# Mutating a nanobody against a Clostridium YopX domain protein

The target was a YopX protein domain-containing protein from Clostridium.

Target sequence: MSRQIKFRAWHKNSNHMCQNVKTDLLERDYLIFMQYTELSDINGDNIYEGDIVYQTSKILSSEDINFTGEVKFYDGSWWIDNGINAIYLFNKYCENRIVGNRFEGLRY

Starting nanobody, numbered sequentially rather than by an antibody scheme: QLQLVESGGGLVQAGGSMRLSCAASRNINNYFMGWHRQAPGKQRELVAKIFGGYIDYADSVKGRFTISRDNTKNTVYLQMNSLKVEDTAVYYCAASSPDSSTIYWGQGTQVTVSS

The predicted pose of the binder on its target:
Amino acid sequence: MSRQIKFRAWHKNSNHMCQNVKTDLLERDYLIFMQYTELSDINGDNIYEGDIVYQTSKILSSEDINFTGEVKFYDGSWWIDNGINAIYLFNKYCENRIVGNRFEGLRY
Amino acid sequence: QLQLVESGGGLVQAGGSMRLSCAASRNINNYFMGWHRQAPGKQRELVAKIFGGYIDYADSVKGRFTISRDNTKNTVYLQMNSLKVEDTAVYYCAASSPDSSTIYWGQGTQVTVSS
Repeated sequence: MSRQIKFRAWHKNSNHMCQNVKTDLLERDYLIFMQYTELSDINGDNIYEGDIVYQTSKILSSEDINFTGEVKFYDGSWWIDNGINAIYLFNKYCENRIVGNRFEGLRY
Repeated sequence: QLQLVESGGGLVQAGGSMRLSCAASRNINNYFMGWHRQAPGKQRELVAKIFGGYIDYADSVKGRFTISRDNTKNTVYLQMNSLKVEDTAVYYCAASSPDSSTIYWGQGTQVTVSS
């Protein structure tokens, strides 16, 4: 079984996102770790904990499904959570697009 | 095509307040909406942006300015409080889509803060 267990980390003192950080740094108090979800967005970018994701329906109907939130892990699953409502990050009928992250803000 | 029209600018005393509006020609739910400003002799700079309930501010305006949107009116607002002379600029509404590299700009509205 080949799982991609990797992290990025926010460096609190320099306000810098560190990619592919080693797990031996997990207890450093100046780093905030974010786990890779094993999912990619529509552009092929890896989705991490703390990303802000815009999810839309692949199957268009009379009502468009659009949801934006922060990627969080709880209750055994990855969620897109906006602080009021949450939906599953994985949905085969939907597409995800990273639009920012909780430390660097909106990407566009 | 998306059209943006700013309003609400004018002259205001330092320490005062002003509210800018940006009316869009169509639904803006799927757009990054933002305010930028350009002071004389300076480059245009981001002031605030909003998407899907997430908001970013420039450090120079945090705590003084508030961006908001009313999706039923396709309108974005910038509430400016505790205004300073250095806030004097032409303020532009901007919209961009995550699906496109195109940025739509309004015509701008002048804000002048007098001491």

All structures and mutation effects here came from computation, and none were measured experimentally.

## 1. F32N/I55T

Think of F32N/I55T as neutral for predicted binding. In CDR1, F32 had rested against target V99, L106 and Y108. Asparagine kept only Y108 but hydrogen-bonded to the target R107 backbone, while binder H36 and S96 also reached Y108, perhaps offsetting the lost ring. Position 55 made no lasting contact either way. The starting nanobody remained the reference, the best design so far and the base for further mutations.

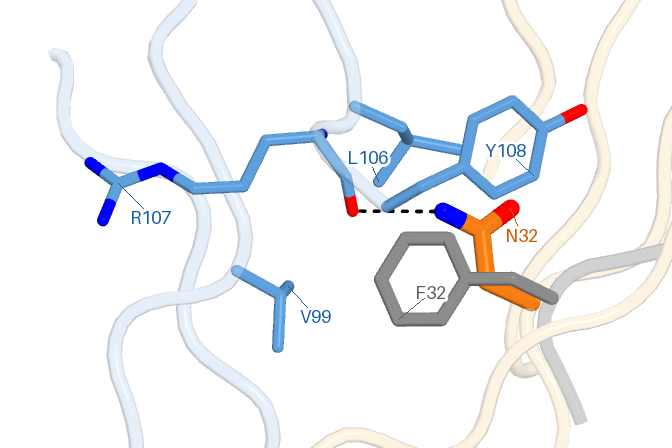
F32N, with the old side chain in gray, the new one in orange, and target V99, L106, R107 and Y108 in blue. In every panel, a dashed line is a polar contact in that particular model; the text follows the consensus of the predictions, so the two can differ.

## 2. Y54F/P98T

Here Y54F/P98T was examined, and it enhanced predicted binding. Without its hydroxyl, CDR2 residue 54 lost a hydrogen bond to the target E70 backbone but still covered target I52, T68 and G69, a plausible seat for a nonpolar ring. In CDR3, T98 kept a backbone hydrogen bond to target R97 and leaned on that residue instead of target Y54. Neither mutation could be credited alone, and both entered the reference.

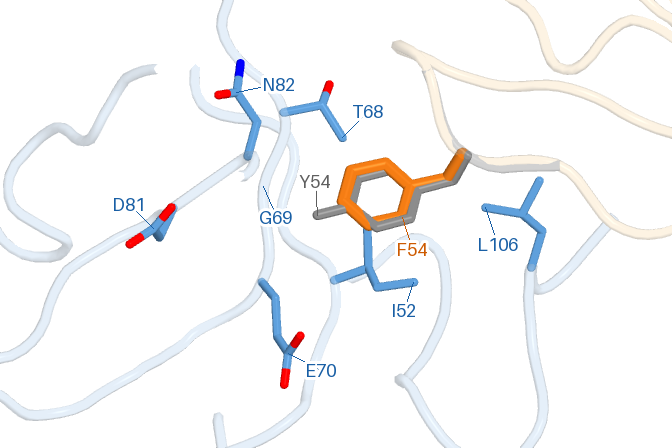
Y54F beside target I52, T68, G69, E70 and L106.

## 3. D56E/T98E

D56E/T98E yielded a binder predicted to grip far less firmly than the reference. E56 kept the hydrogen bond to the target L106 backbone, and E98 formed a salt bridge with target R97, so the local contacts hardly explained the drop. The cost may have lain in residue 98's lost backbone bond to R97, or in binder H36's lost bond to target Y108. The pair was dropped.

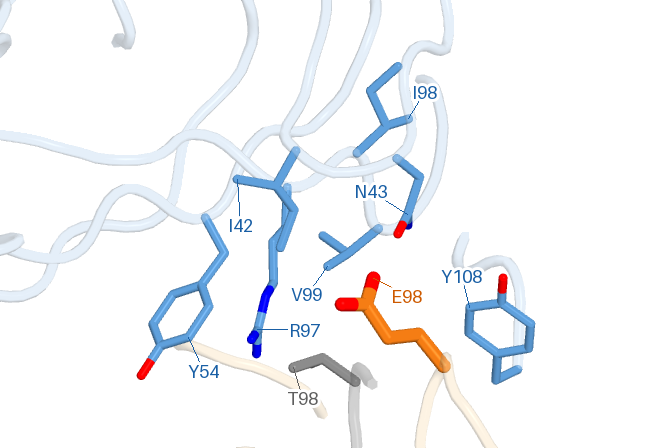
T98E among target N43, Y54, R97, V99 and Y108.

## 4. F54I/A94I

Think of F54I/A94I as a large downgrade to predicted binding. F54 had lain across target I52, T68 and G69, while A94 only grazed target Y108. The variant could not be placed reliably, leaving its contacts unknown. Branched isoleucine may have replaced a flat ring poorly, or crowded the base of CDR3. Neither mutation was kept.

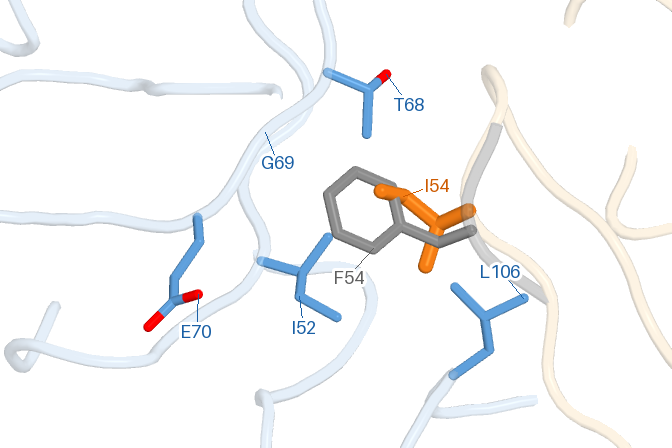
F54I near target I52, T68, G69 and L106.

## 5. N29I/D99S

With N29I/D99S, modelled binding was essentially unaffected. N29 had skimmed target Y54 and N66, and isoleucine settled against N66. Binder residue 99 only brushed target R97 before and after, suggesting that its negative charge contributed little. The reference stayed unchanged.

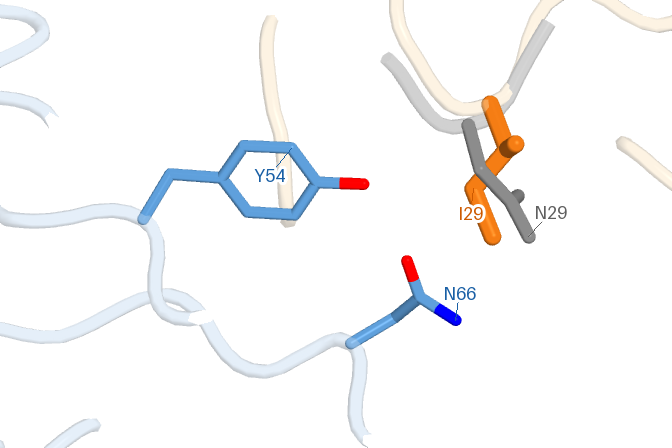
N29I beside target Y54 and N66.

## 6. G52Y/A94T

G52Y/A94T gave a binder expected to hold the target much less firmly, and was discarded. G52 had sat just within reach of target T68, as had A94 of target Y108. No trustworthy complex emerged. Tyrosine may have lacked room or distorted CDR2, although a branched residue at 94 was again a suspect.

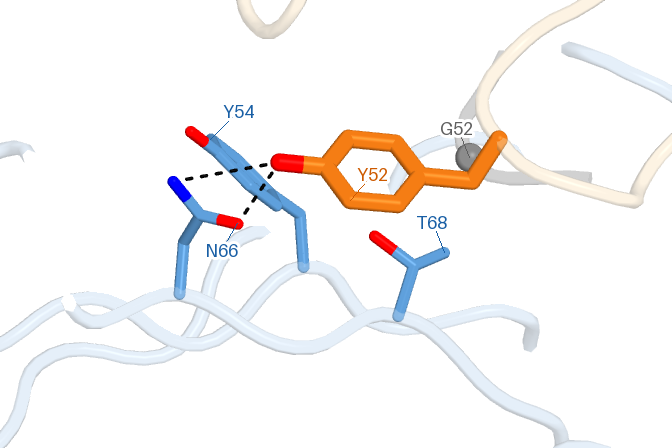
G52Y near target Y54, N66 and T68.

## 7. N29W/D56L

N29W/D56L amounted to a severe downgrade in computed binding. D56 had hydrogen-bonded to the target L106 backbone, which a leucine side chain cannot do, and tryptophan added considerable bulk where N29 had lightly met target Y54 and N66. With no dependable bound structure, either could have been responsible. Both were left behind.

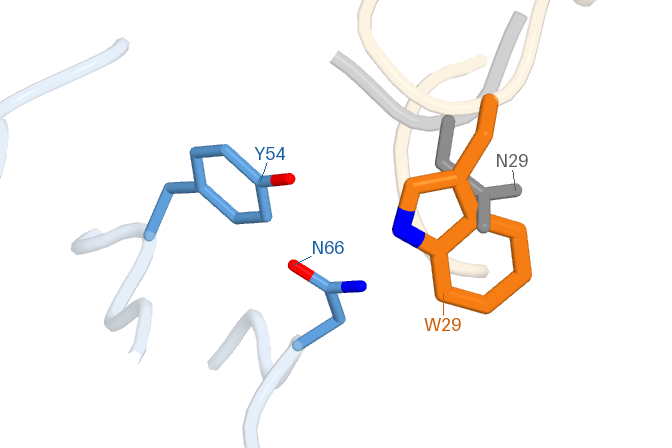
N29W alongside target Y54 and N66.

## 8. F32K/F51T

Here F32K/F51T was tried, and predicted binding was greatly diminished. Both phenylalanines had covered target V99 and L106, with F32 extending to target R107 and Y108, and F51 to target Y54 and T68. The variant's placement was uncertain, but a charged lysine and a small threonine probably suited this largely hydrophobic patch poorly. The reference kept both rings.

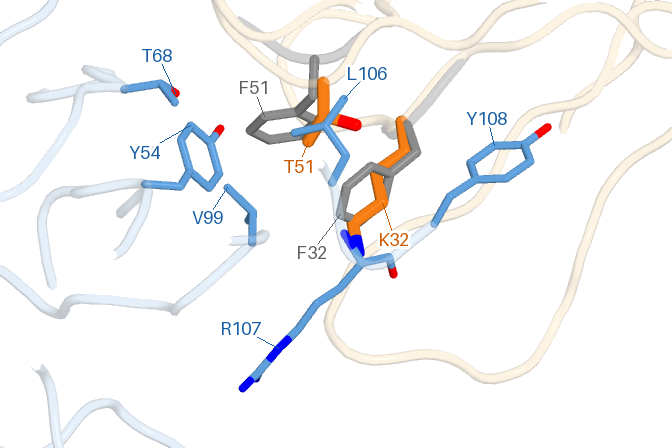
F32K/F51T laid onto the earlier design's pose, with target Y54, T68, V99, L106, R107 and Y108.

## 9. N29L/S96M

N29L/S96M yielded a binder predicted to grip more firmly than the reference. S96 had made no consistent contact, whereas the longer methionine reached target Y108. L29 only skimmed target Y54, to which binder N30 regained a hydrogen bond. Flexible, nonpolar methionine suits an aromatic neighbor, making it a plausible source of the gain, though it was never tested alone. Both mutations were carried forward.

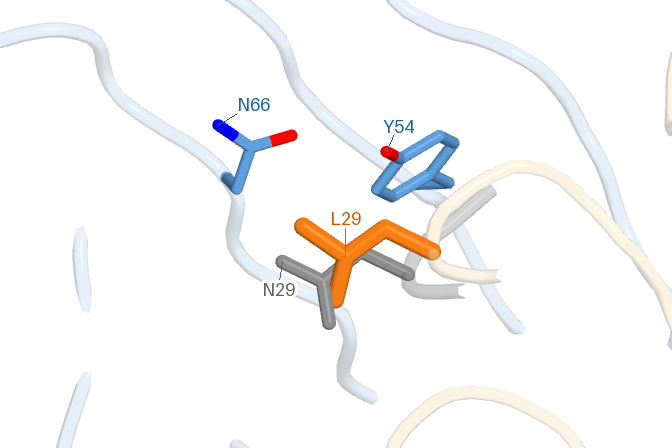
N29L next to target Y54 and N66.

## 10. G34A/D56R

Think of G34A/D56R as a major downgrade to modelled binding. G34 had been marginally in contact with target Y108, and D56 had bonded to the target L106 backbone. No clear binding mode remained. Arginine's length and reversed charge may have spoiled that bond, or alanine's methyl may have taken space from Y108. The pair was rejected.

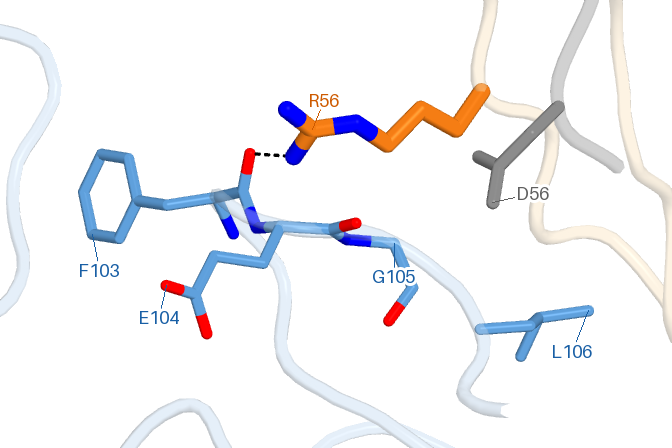
D56R beside target F103, E104, G105 and L106.

## 11. F32N/F54Y

When F32N/F54Y was examined, predicted binding fell sharply. F32 had contacted target V99, L106 and Y108, and F54 target I52, T68, G69 and L106, but the variant had no reliable placement. Binder N32 and Y54 had coexisted harmlessly in design 1, so their effect apparently depended on the surrounding sequence, in a way the contacts did not explain. The reference stood.

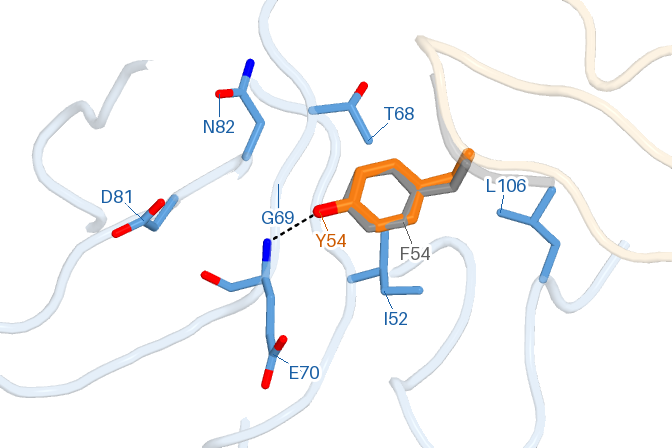
F54Y among target I52, T68, G69, E70 and L106.

## 12. I50V/S97P

I50V/S97P produced a binder expected to hold on more firmly than the reference. The contacts offered no explanation, since residue 50 still only grazed target L106 and residue 97 still had no stable partner. Proline may have stiffened CDR3 beside M96, or the smaller valine may have helped CDR2 settle. Both joined the reference.

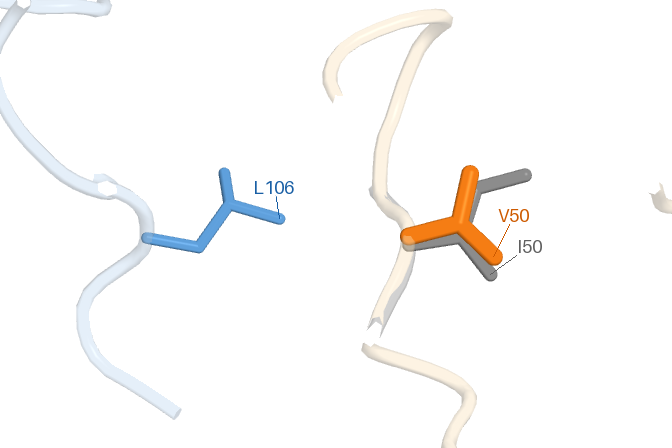
I50V with target L106.

## 13. G34A/F51N

G34A/F51N was a steep downgrade to predicted binding. F51 had spanned target Y54, T68, V99 and L106, a surface that small, polar asparagine would probably cover badly. No convincing complex was found, however, and G34A, near target Y108, had also featured in design 10, so the blame could not be divided. Neither was retained.

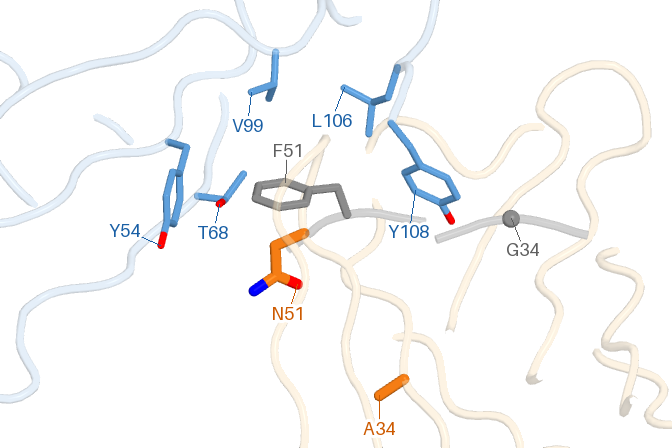
G34A/F51N with target Y54, T68, V99, L106 and Y108.

## 14. F51D/F54M

Here F51D/F54M was tested, and it greatly reduced computed binding. It removed both CDR2 rings, which had shared target T68 and L106, and left the binding mode unresolved. Burying aspartate against target V99 and L106 would likely be costly, while methionine lacks a flat face to lay over target G69. The reference was unchanged.

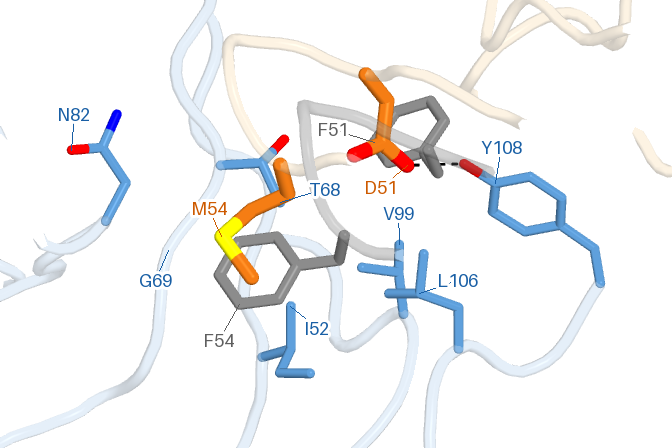
F51D/F54M near target I52, T68, G69, V99 and L106.

## 15. L29M/F51W

L29M/F51W yielded a binder with a far weaker predicted grip, and was set aside. L29 had rested on target N66 and F51 on the patch around target V99, while the variant could not be positioned with confidence. Position 29 had already accepted asparagine, isoleucine and leucine, so an oversized ring at 51 seemed the likelier cause.

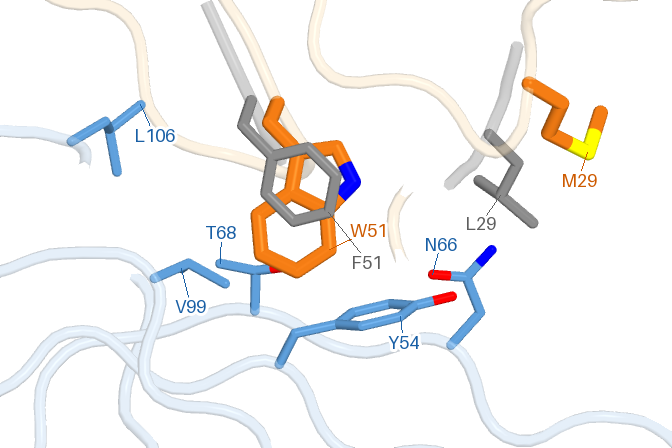
L29M/F51W beside target Y54, N66, T68, V99 and L106.

## 16. F32S/F54Y

Think of F32S/F54Y as a large step down in expected binding. Serine removed the ring lying against target V99, L106, R107 and Y108, and tyrosine restored a hydroxyl to the ring over target I52 and G69. The new contacts were uncertain. As in design 11, the later references may have relied more on F32, but F54Y could not be cleared. Both were discarded.

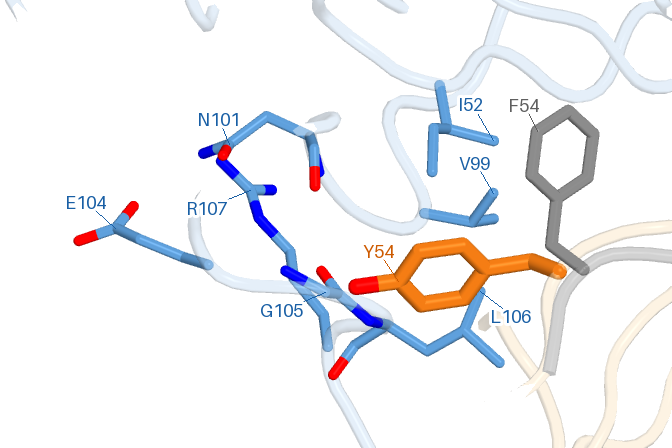
F54Y, with the variant laid onto the earlier design's pose, and target I52, V99, G105, L106 and R107.

## 17. M96D/T98E

Here M96D/T98E was examined, and predicted binding was much diminished. D96 hardly reached target Y108, against which methionine had nestled, and binder H36 lost its hold there too. Where T98 had only brushed target R97 and V99, E98 made a salt bridge with R97 and hydrogen bonds to target N43 and Y108. These may not have repaid the lost packing and the cost of stripping water from two carboxylates. The pair was not kept.

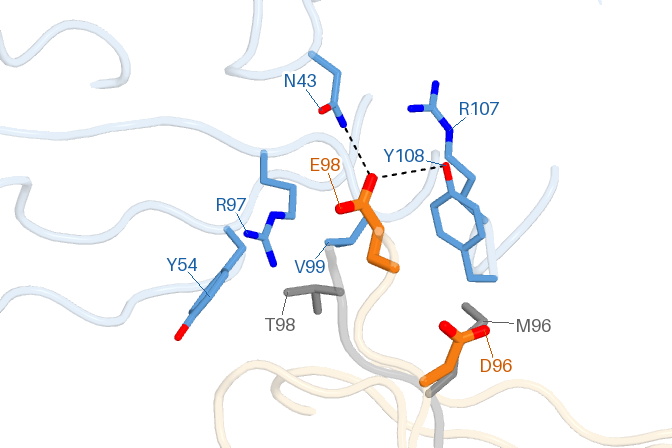
M96D/T98E among target N43, R97, V99 and Y108.

## The resulting nanobody and what the predictions favor

The best overall was design 12: QLQLVESGGGLVQAGGSMRLSCAASRNILNYFMGWHRQAPGKQRELVAKVFGGFIDYADSVKGRFTISRDNTKNTVYLQMNSLKVEDTAVYYCAAMPTDSSTIYWGQGTQVTVSS

It carried N29L/I50V/Y54F/S96M/S97P/P98T and was predicted to bind far better than the starting nanobody, although its modelled interface was only moderately confident.

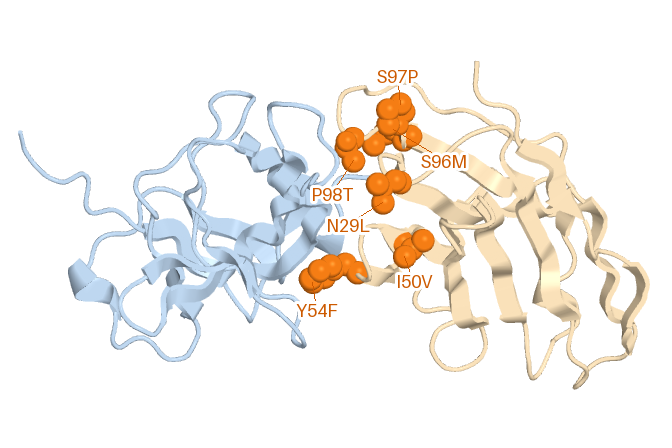
The final complex, with the target in pale blue, the binder in pale orange and side chains that differ from the start as orange spheres.

The predictions favored phenylalanines at binder positions 32, 51 and 54, surrounding target L106 and covering the strand surface at target I52, T68 and V99. They also favored enclosing target Y108 with nonpolar M96 alongside binder F32, H36, L46 and K49. Binder K49 and D56 supplied hydrogen bonds to the target L106 backbone, H36 to target Y108, and N30 to target Y54. At the edge, position 29 accepted medium-sized side chains, while V50, P97 and T98 accompanied gains despite little final contact.

Because mutations came in pairs, the warnings are tentative. The predictions favored keeping binder G34, G52 and A94 small, and retaining aspartate at 56. They argued against polar or larger residues at 51, nonaromatic ones at 54 and, in the improved designs, polar ones at 32. They also disfavored designs with acidic residues at 96 or 98, even when a salt bridge to target R97 formed.